Student: The target is anaerobic ribonucleoside-triphosphate reductase: MHILLDLVSKEIKMVVVIKRDGSNQPFDINKIVNAILSAQEKIGKSDFDQALQVSLQVQDKVIHDESITIPEMHEVVEYTLMENNLFPVAREYIAYRSHRDTLRGLGGQDA

The starting antibody Fv, numbered sequentially along each chain, is: VH: QVQLVQSGAEVKKPGASVKVSCKAFGYTFTAYIIHWVRQAPGQGLEWVGWIFPTNGTTNYAQKFQGRVTMTRDTSISTAYMELSRLRSDDTAVYYCARPGNHFNDIGIWGQGTMVTVSS VL: DIQMTQSPSSVSASVGDRVTIACRASESISYQVNWYQQRPGKAPQLLIYAAYYLASGVPSRFSGSGSGTDFTLTINSLQPEDFATYYCQQNVNERSTFGGGTKLEIK

In silico complex, binder last:
């Protein structure tokens, strides 16, 4: 069965985010905007309009899924940054996530 | 196509409770939070709180903590707001609303439910 | 909770006038403000998001500006349908806050 046919019977949905503890939270675009802004700040190039536009593209990509985990959400952000040719920002975003994953093994928190 | 339809007007006495319903059409009810916002006659908008229908998680404005309860019935795509120990200054139009997919906007609104509290 | 203070509380103006409405946040909120129009007897409608961006279908005579704590909504050539009440709204955290509103009346 073609993947598009698998989606024909589903309603269009806003994404439910699955936290690492298995609990659900609503999608919050501000968290994505702030994460991209933080990555931009690491390279000295804060740009709210760019962060917002990438975040809106991420929102559009995930709005049709029933749920998404936080790691999956980060992958969509990274891919969307690369689609926009924002490779230095994407590298900082990935580096931050990798650092957070190391701290999470020591009891860190999601960002 | 996407719309929120609320229950009809209510008249209550001080000390009573009111429960307003909000039925969702045209979208996946569980995927979006539902805000409740009220507006007293001639006054501004006042955010009461929100509910996340997937798991029933709520977030209430401090002013309403202890008096408001938000619930939902996912089988009929309906959210509820109950306000207890009513006072005359609770007289207002109560709206339910959901995000419109802009920038965490409160973008799609129900028609409002007038709640009148009078002796 | 973040407080949003709007001014003026009302404005009397004529068709064709330029009107500016201000909104001040109690702490810096970057660009995280939305503006709403509420016509008499109707529910509010999103007008501007992220301080600057027009919602779909909103005429170009509307504009938003500001960042940090001070934001403005400008209507450059007032039309009869613009007589309404305008609200700002912060969306920085999980808890929303509206300004007190500015009623725009025909002179």
């Amino acid at each position: 069965m073609h993947i598009l046919l698998d989606l024909v019977s589903k309603e269009i949905k806003m994404v439910v985010v699955i936290k690492r503890d298995g609990s659900n939270q609503p999608f919050d675009i501000n968290k994505i905007v702030n994460a991209i802004l933080s990555a931009q700040e690491k390279i000295g190039k804060s740009d709210f309009d760019q962060a917002l536009q990438v975040s809106l593209q991420v929102q559009d990509k995930v709005i049709h899924d029933e749920s998404i985990t936080i790691p999956e959400m980060h992958e969509v952000v990274e891919y969307t940054l690369m689609e926009n040719n924002l490779f230095p920002v994407a590298r900082e975003y990935i580096a931050y996530r990798s650092h957070r994953d190391t701290l999470r093994g020591l009891g860190g928190q999601d960002a | 196509q996407v719309q929120l339809v609320q229950s009809g007007a209510e008249v209550k006495k001080p000390g009573a409770s009111v429960k307003v319903s909000c039925k969702a059409f045209g979208y996946t009810f569980t995927a979006y939070i539902i805000h409740w916002v009220r507006q007293a006659p001639g006054q501004g908008l006042e955010w009461v709180g929100w509910i996340f229908p997937t798991n029933g998680t709520t977030n209430y404005a401090q002013k309403f903590q202890g008096r408001v309860t938000m619930t939902r019935d996912t089988s009929i795509s309906t959210a509820y707001m109950e306000l207890s120990r009513l006072r005359s200054d609770d007289t207002a139009v109560y709206y339910c609303a959901r995000p419109g997919n802009h920038f965490n906007d409160i973008g799609i609104w129900g028609q409002g439910t007038m709640v009148t509290v009078s002796s | 909770d973040i407080q949003m203070t709007q001014s003026p509380s009302s404005v009397s103006a004529s068709v064709g006038d330029r009107v500016t409405i201000a909104c001040r946040a109690s702490e810096s909120i970057s660009y995280q403000v939305n503006w709403y129009q509420q016509r008499p007897g109707k529910a509010p409608q999103l007008l501007i998001y992220a301080a600057y961006y027009l919602a779909s279908g909103v005429p170009s005579r509307f504009s938003g500006s500001g960042s940090g704590t001070d934001f403005t909504l400008t209507i450059n050539s007032l039309q009869p349908e613009d007589f309404a009440t305008y609200y700002c709204q912060q969306n920085v955290n999980e808890r929303s806050t509206f300004g007190g509103g500015t009623k725009l009346e025909i002179k």

Tutor: All structures and binding outcomes here are computed, so they are plausible guesses rather than measurements.

Student: Heavy-chain Asn55 hydrogen-bonds to the backbone of target Asn24. Which is predicted to bind more tightly, N55H or the starting template?

Tutor: The template. The variant cannot be placed reliably, but histidine may be too bulky to preserve that bond.

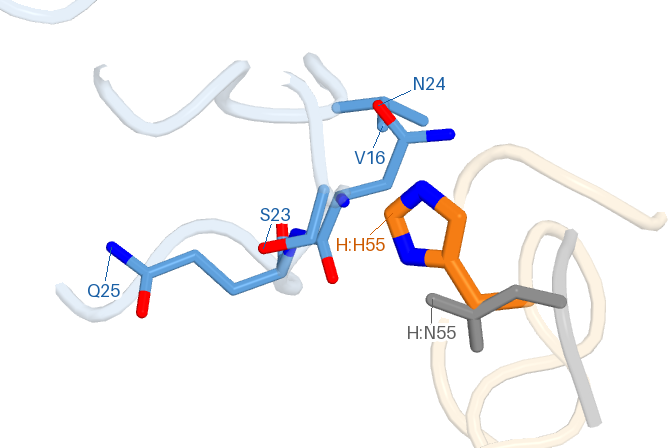
Heavy-chain N55H overlaid on the earlier pose, with the old side chain gray, the new orange, and target Val16, Ser23, Asn24 and Gln25 blue. Each close-up shows one of several predicted models, with close polar atoms joined by dashes; only those that persist from model to model count as bonds in the text.

Student: Light-chain Tyr52 has no steady target contact. Where does Y52R land?

Tutor: Above the template in predicted binding, so it becomes the new template. Arginine forms a salt bridge with target Asp49, and that added attraction probably explains the gain.

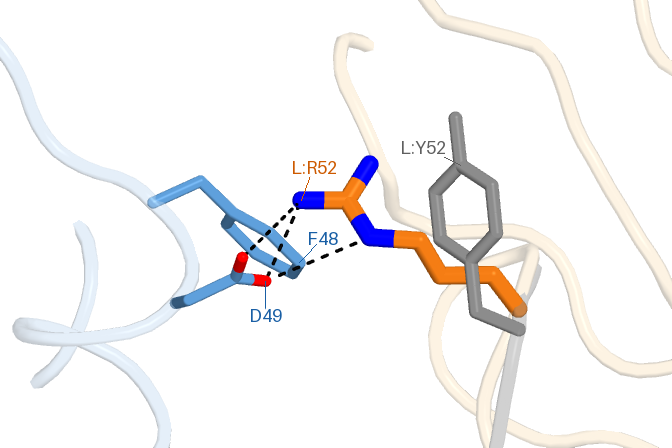
Light-chain Y52R beside target Phe48 and Asp49.

Student: Heavy-chain Phe103 rests against target Ile29, Asn30 and Leu52. What is expected of F103M?

Tutor: Binding is likely much impaired, and no dependable pose emerges. Flexible methionine presumably cannot fill this largely hydrophobic patch as a rigid ring does.

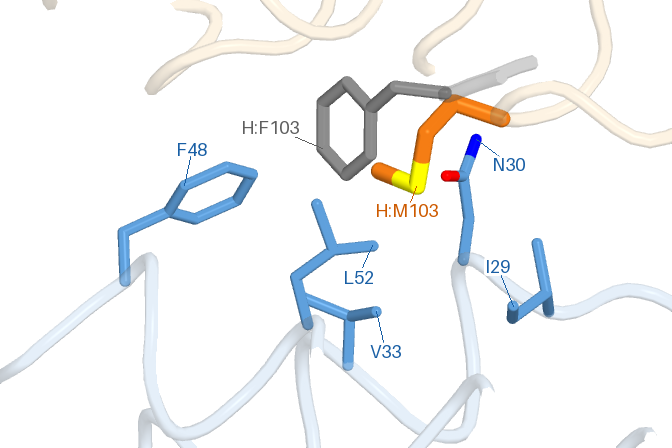
Heavy-chain F103M among target Ile29, Asn30, Phe48 and Leu52.

Student: Light-chain Asn91 hydrogen-bonds through its backbone to target Asn30. Does N91A bind more tightly or more loosely?

Tutor: Far more loosely, by prediction, with an uncertain pose. Alanine retains the backbone, so that contact does not explain the loss. Perhaps asparagine supports the loop's shape.

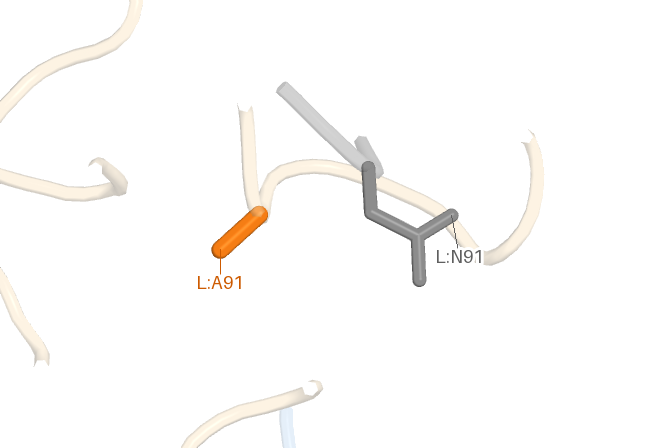
Light-chain N91A, with no target residue near enough to draw.

Student: Heavy-chain Asn104 hydrogen-bonds to target Asp28. Which binds better, N104V or the template?

Tutor: The template, by a wide predicted margin. The variant's placement is unreliable, possibly because valine's side chain cannot donate a hydrogen bond.

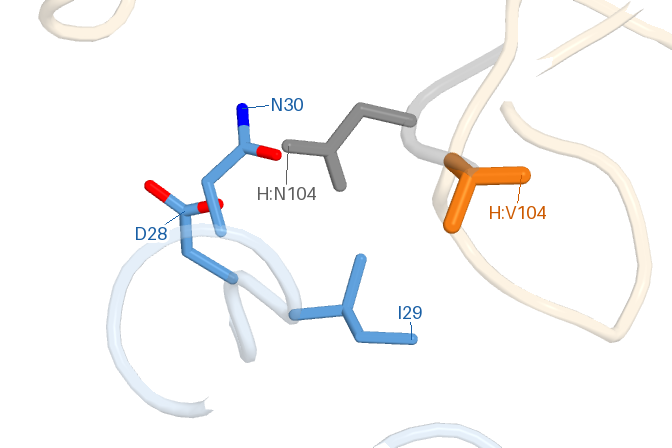
Heavy-chain N104V overlaid near target Asp28, Ile29 and Asn30.

Student: Light-chain Gln32 touches and hydrogen-bonds to target Asn30. Where does Q32W rank?

Tutor: Far below the template in modelled binding. Tryptophan contacts target Asn30, Val33 and Phe48 and bonds to Asn34. Meanwhile, heavy-chain Asn101 loses its backbone bond to target Gln59, and heavy-chain Phe103 trades target Asn30 for Leu56. The large ring seems to gain contacts at the neighboring loop's expense.

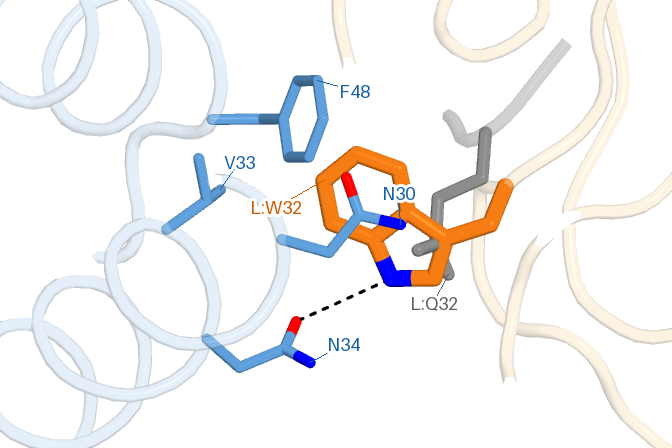
Light-chain Q32W among target Asn30, Val33, Asn34 and Phe48.

Student: Heavy-chain His102 makes a backbone hydrogen bond to target Gln59. Light-chain Arg52 pairs with target Asp49, and light-chain Glu94 with target Lys31, near the like-charged Asp28. What is expected of heavy-chain H102S with light-chain R52S and E94F?

Tutor: Much weaker predicted binding, without a trustworthy pose. Removing both salt bridges is a plausible cause, though this design cannot separate the swaps.

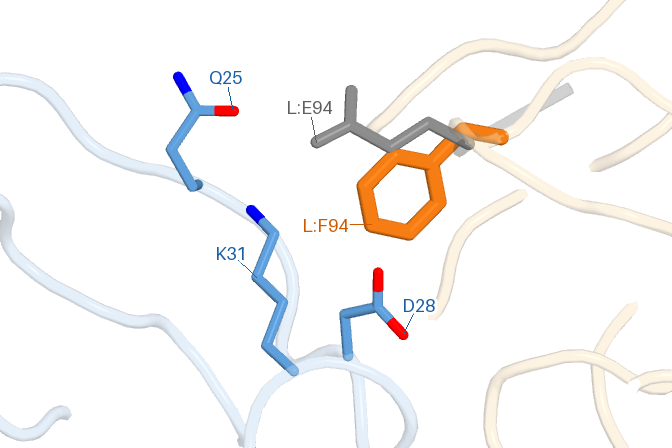
Light-chain E94F overlaid near target Gln25, Asp28 and Lys31.

Student: Heavy-chain Ala31 touches target Met14, and heavy-chain Thr54 touches target Asn24. Do A31S and T54Y, plus light-chain R52S at the salt bridge, tighten or loosen binding?

Tutor: They are predicted to loosen it greatly, leaving the pose unresolved. Tyrosine's bulk or the missing charge could be responsible.

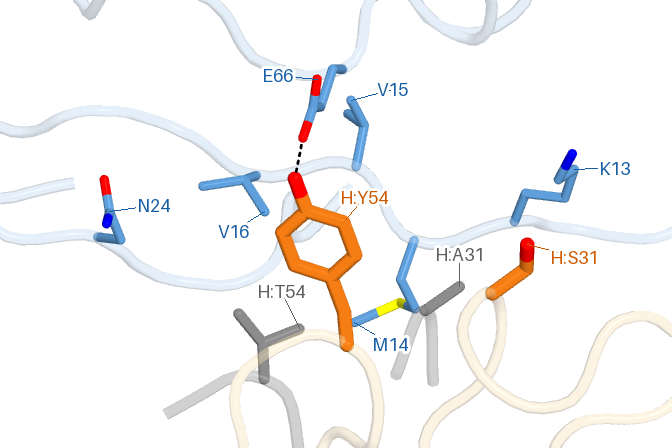
Heavy-chain A31S and T54Y near target Met14, Val16 and Asn24.

Student: Heavy-chain A31W alone replaces that alanine against target Met14. Which is favored, this design or the template?

Tutor: The template is expected to bind far better. The variant has no convincing placement, which suggests too little room for tryptophan.

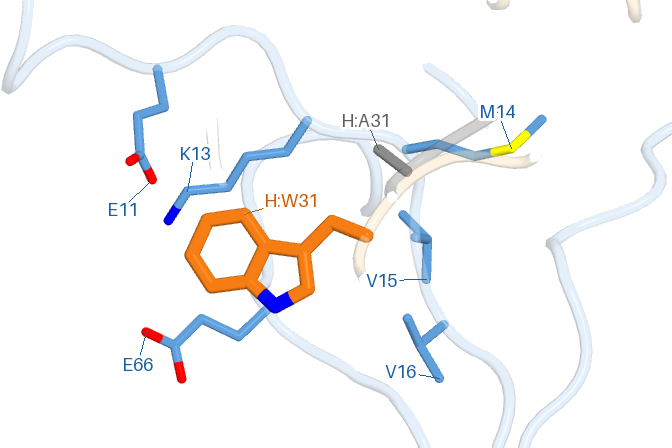
Heavy-chain A31W near target Lys13, Met14 and Val16.

Student: Heavy-chain Phe52 lies against target Val16, Asn24, Gln25 and Pro26, and light-chain Tyr31 against target Phe48. Where does heavy-chain F52Q land, combined with light-chain Y31L and, at the salt bridge, R52S?

Tutor: Below the template in predicted binding, in a different pose. The glutamine and serine find no steady partners, while the leucine meets target Leu52. Losing both aromatic packing and the charge pair probably matters, but their shares are unknown.

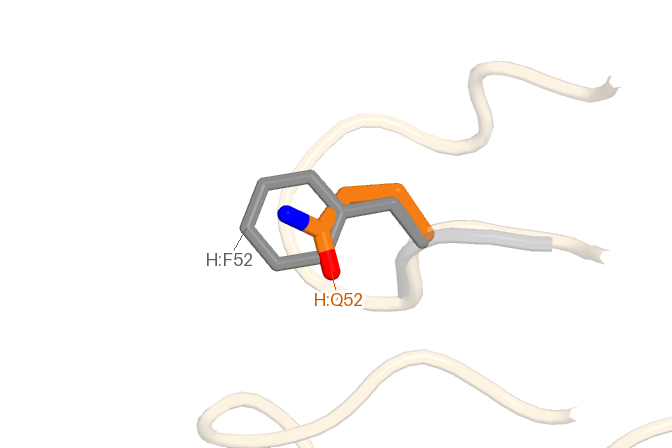
Heavy-chain F52Q, with the old binder overlaid on the new pose and no target residue near enough to draw.

Student: What is expected of light-chain Y31Q alone, where tyrosine touches target Phe48?

Tutor: Likely comparable binding, so the template stays. Glutamine still touches that phenylalanine, suggesting the binder needs no ring here. Elsewhere, heavy-chain Thr28 gains contact with target Lys13, and heavy-chain Tyr32 bonds to target Ile12's backbone.

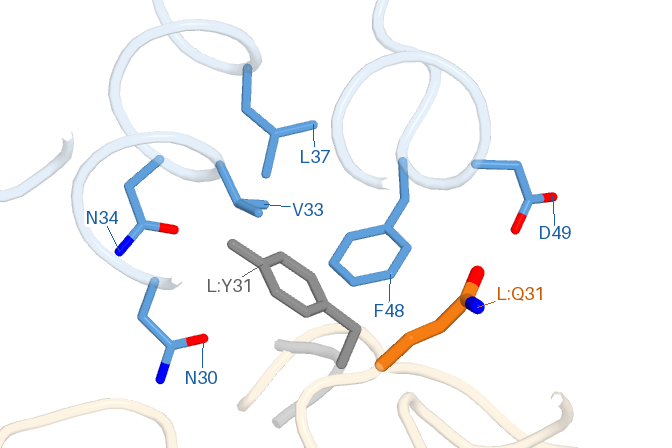
Light-chain Y31Q near target Val33, Leu37 and Phe48.

Student: Heavy-chain Ala31 and Thr54 touch target Met14 and Asn24, while light-chain Ser56 has no steady partner. Do heavy-chain A31N and T54N with light-chain S56N tighten or loosen binding?

Tutor: They tighten it, by prediction, and all three enter the template. Heavy-chain Asn31 hydrogen-bonds to target Met14's backbone and touches Met14 and Val16. Heavy-chain Asn54 adds a hydrogen bond to target Asn24, while light-chain Asn56 remains unengaged. The new bonds plausibly help, though no swap is isolated.

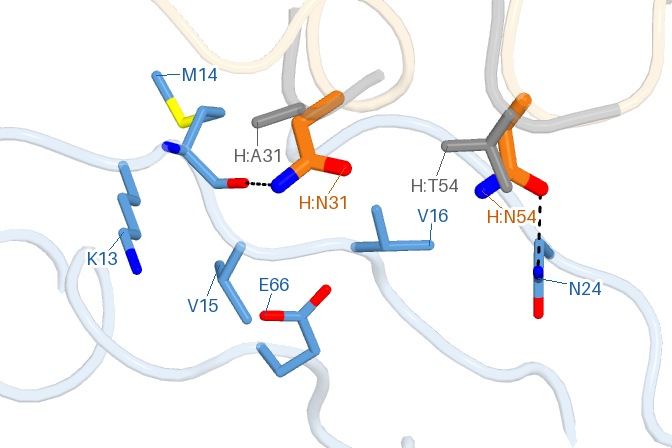
Heavy-chain A31N and T54N near target Met14, Val16 and Asn24.

Student: Light-chain Tyr31 still leans on target Phe48. Which binds more tightly, Y31V or the template?

Tutor: The template, as modelled. Valine keeps the contact, so the cause is unclear. Since glutamine is tolerated, a longer side chain may cover this surface better than a short, branched one.

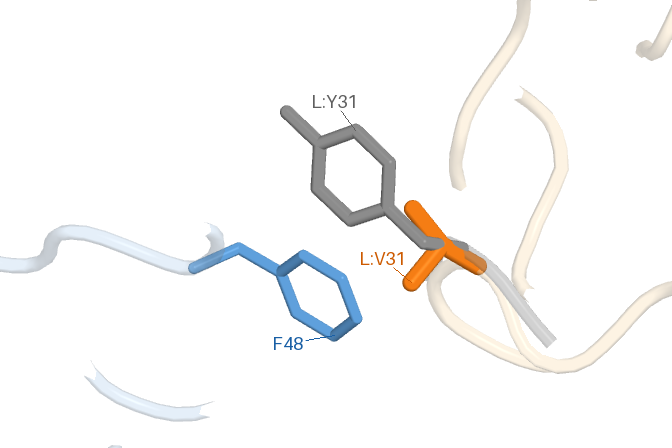
Light-chain Y31V beside target Phe48.

Student: Light-chain Arg52 pairs with target Asp49. Where does R52D land?

Tutor: Far below the template in expected binding, with no reliable pose. Reversing the charge probably turns attraction into repulsion.

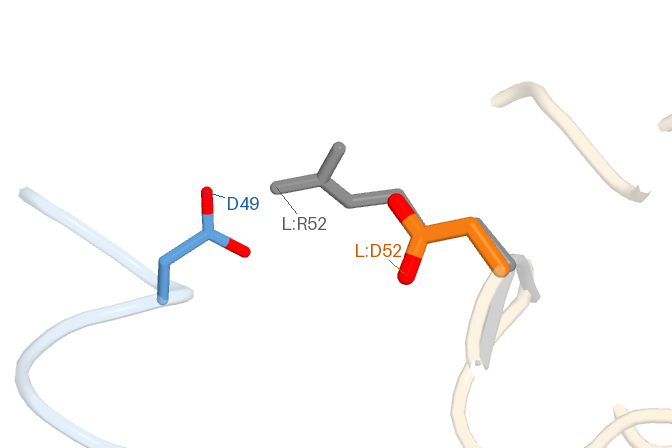
Light-chain R52D overlaid beside target Asp49.

Student: Heavy-chain Phe52 covers the patch around target Pro26, while heavy-chain Asn104 and light-chain Gln32 bond to target Asp28 and Asn30, respectively. What is expected of heavy-chain F52Y and N104K with light-chain Q32T?

Tutor: Binding is likely much impaired, and the placement is doubtful. Replacing both amides may disrupt their hydrogen bonds, but tyrosine's added hydroxyl could also contribute.

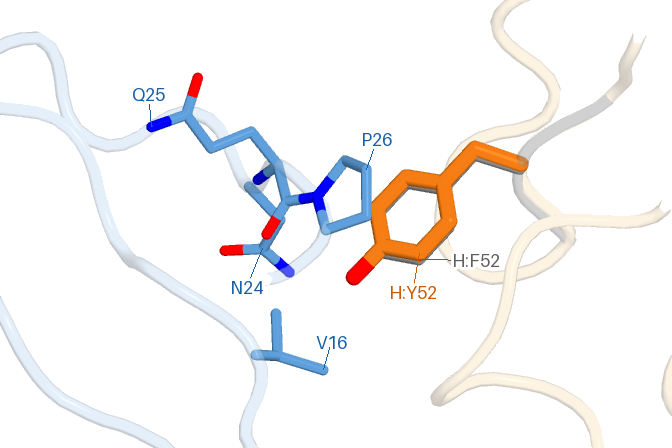
Heavy-chain F52Y overlaid near target Val16, Asn24, Gln25 and Pro26.

Student: Heavy-chain His102 now only grazes target Ile29, while light-chain Arg52 and Glu94 keep their salt bridges. On this template, does heavy-chain H102S with light-chain R52S and E94F bind more tightly or more loosely?

Tutor: Far more loosely again, by prediction, with no settled pose. The template's added hydrogen bonds apparently cannot rescue this combination.

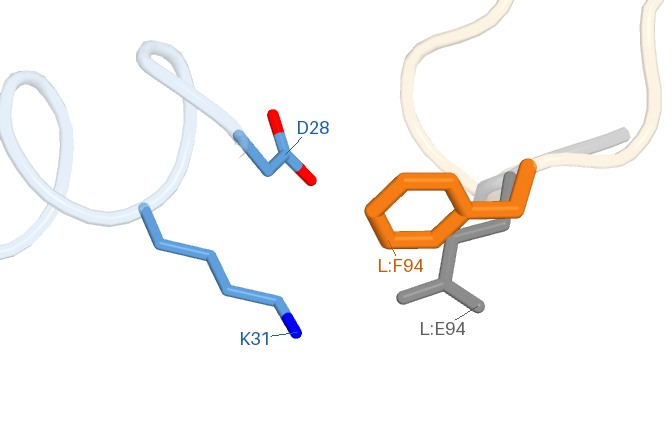
Light-chain E94F overlaid near target Asp28 and Lys31.

Student: Heavy-chain H102S alone replaces that histidine brushing target Ile29. Which binds better, this design or the template?

Tutor: This design is predicted to, and it becomes the template. In a shifted pose, serine nestles against target Phe27 and Ile29, bonds backbone to backbone with Ile29, and hydrogen-bonds to Gln59. Heavy-chain Phe103 gains a backbone bond to target Asn30. Light-chain Gln32 now rests on target Asn30 and bonds to Asn34 instead. Heavy-chain Phe52 loses target Val16, and heavy-chain Asn104 loses its bond to target Asp28.

The smaller residue probably lets the loop sit closer. This also points to the light-chain swaps as the problem in the preceding design.

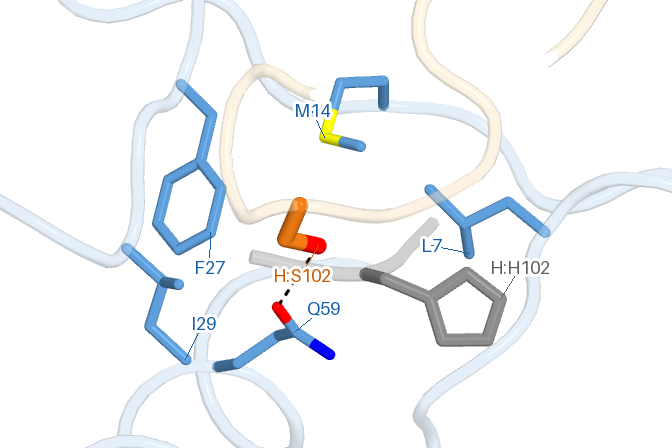
Heavy-chain H102S near target Phe27, Ile29 and Gln59, with the old binder overlaid on the new pose.

Student: Heavy-chain Asn104 now just skims target Asp28 and Asn30. Where does N104D land?

Tutor: Far below the template in predicted binding. Aspartate touches and hydrogen-bonds to target Asn30, but the pose shifts. Heavy-chain Phe52 regains target Val16, while heavy-chain Ser102 loses target Phe27 and Ile29, including the backbone bond. Repulsion from target Asp28 may displace the loop.

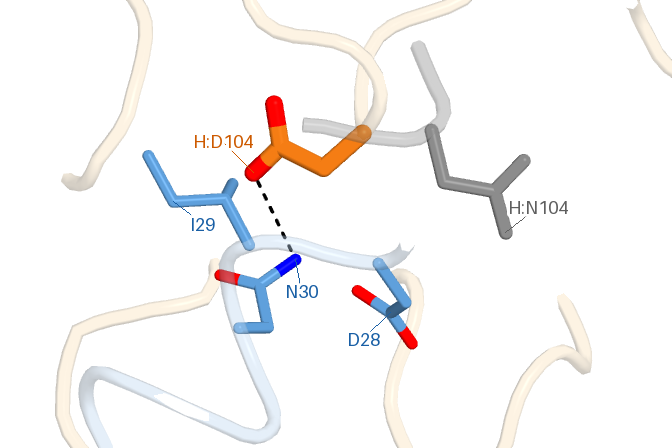
Heavy-chain N104D near target Asp28, Ile29 and Asn30.

Student: Which design ranks highest overall?

Tutor: The one carrying heavy-chain A31N, T54N and H102S with light-chain Y52R and S56N, predicted to bind far better than the start: VH: QVQLVQSGAEVKKPGASVKVSCKAFGYTFTNYIIHWVRQAPGQGLEWVGWIFPNNGTTNYAQKFQGRVTMTRDTSISTAYMELSRLRSDDTAVYYCARPGNSFNDIGIWGQGTMVTVSS VL: DIQMTQSPSSVSASVGDRVTIACRASESISYQVNWYQQRPGKAPQLLIYAARYLANGVPSRFSGSGSGTDFTLTINSLQPEDFATYYCQQNVNERSTFGGGTKLEIK

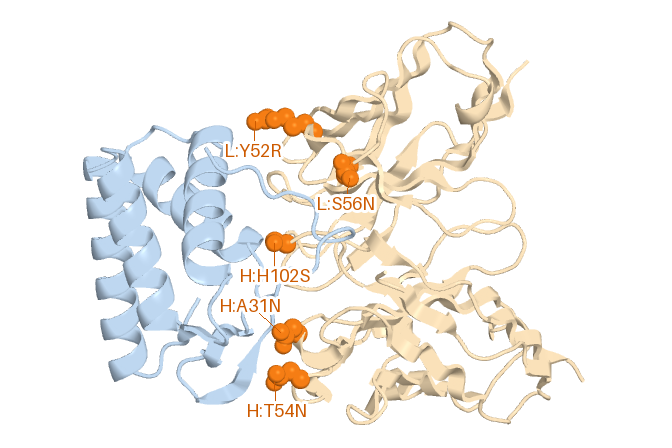
The final complex, with the target pale blue, the binder pale orange, and side chains differing from the start as orange spheres.

Student: What does this target want from a binder?

Tutor: On the heavy chain, the predictions favor small, polar Ser102 against target Phe27 and Ile29, followed by aromatic Phe103 against target Ile29 and Leu52, then the binder's neutral Asn104. They also favor heavy-chain Phe52 over target Pro26, with heavy-chain asparagines at 31, 54 and 55 hydrogen-bonding to target Met14 and Asn24.

On the light chain, they favor complementary charges, with Arg52 facing target Asp49 and, less certainly, Glu94 facing target Lys31. Light-chain Tyr53 and a tyrosine or glutamine at 31 cover target Phe48, while light-chain Gln32 meets target Asn30 and Asn34.

They disfavor tryptophan at heavy-chain 31 or light-chain 32, histidine at heavy-chain 55, valine at light-chain 31, and new acidic residues facing target Asp28 or Asp49. They also favor keeping heavy-chain Asn104 and light-chain Asn91, whose modest contacts understate the predicted cost of replacing them.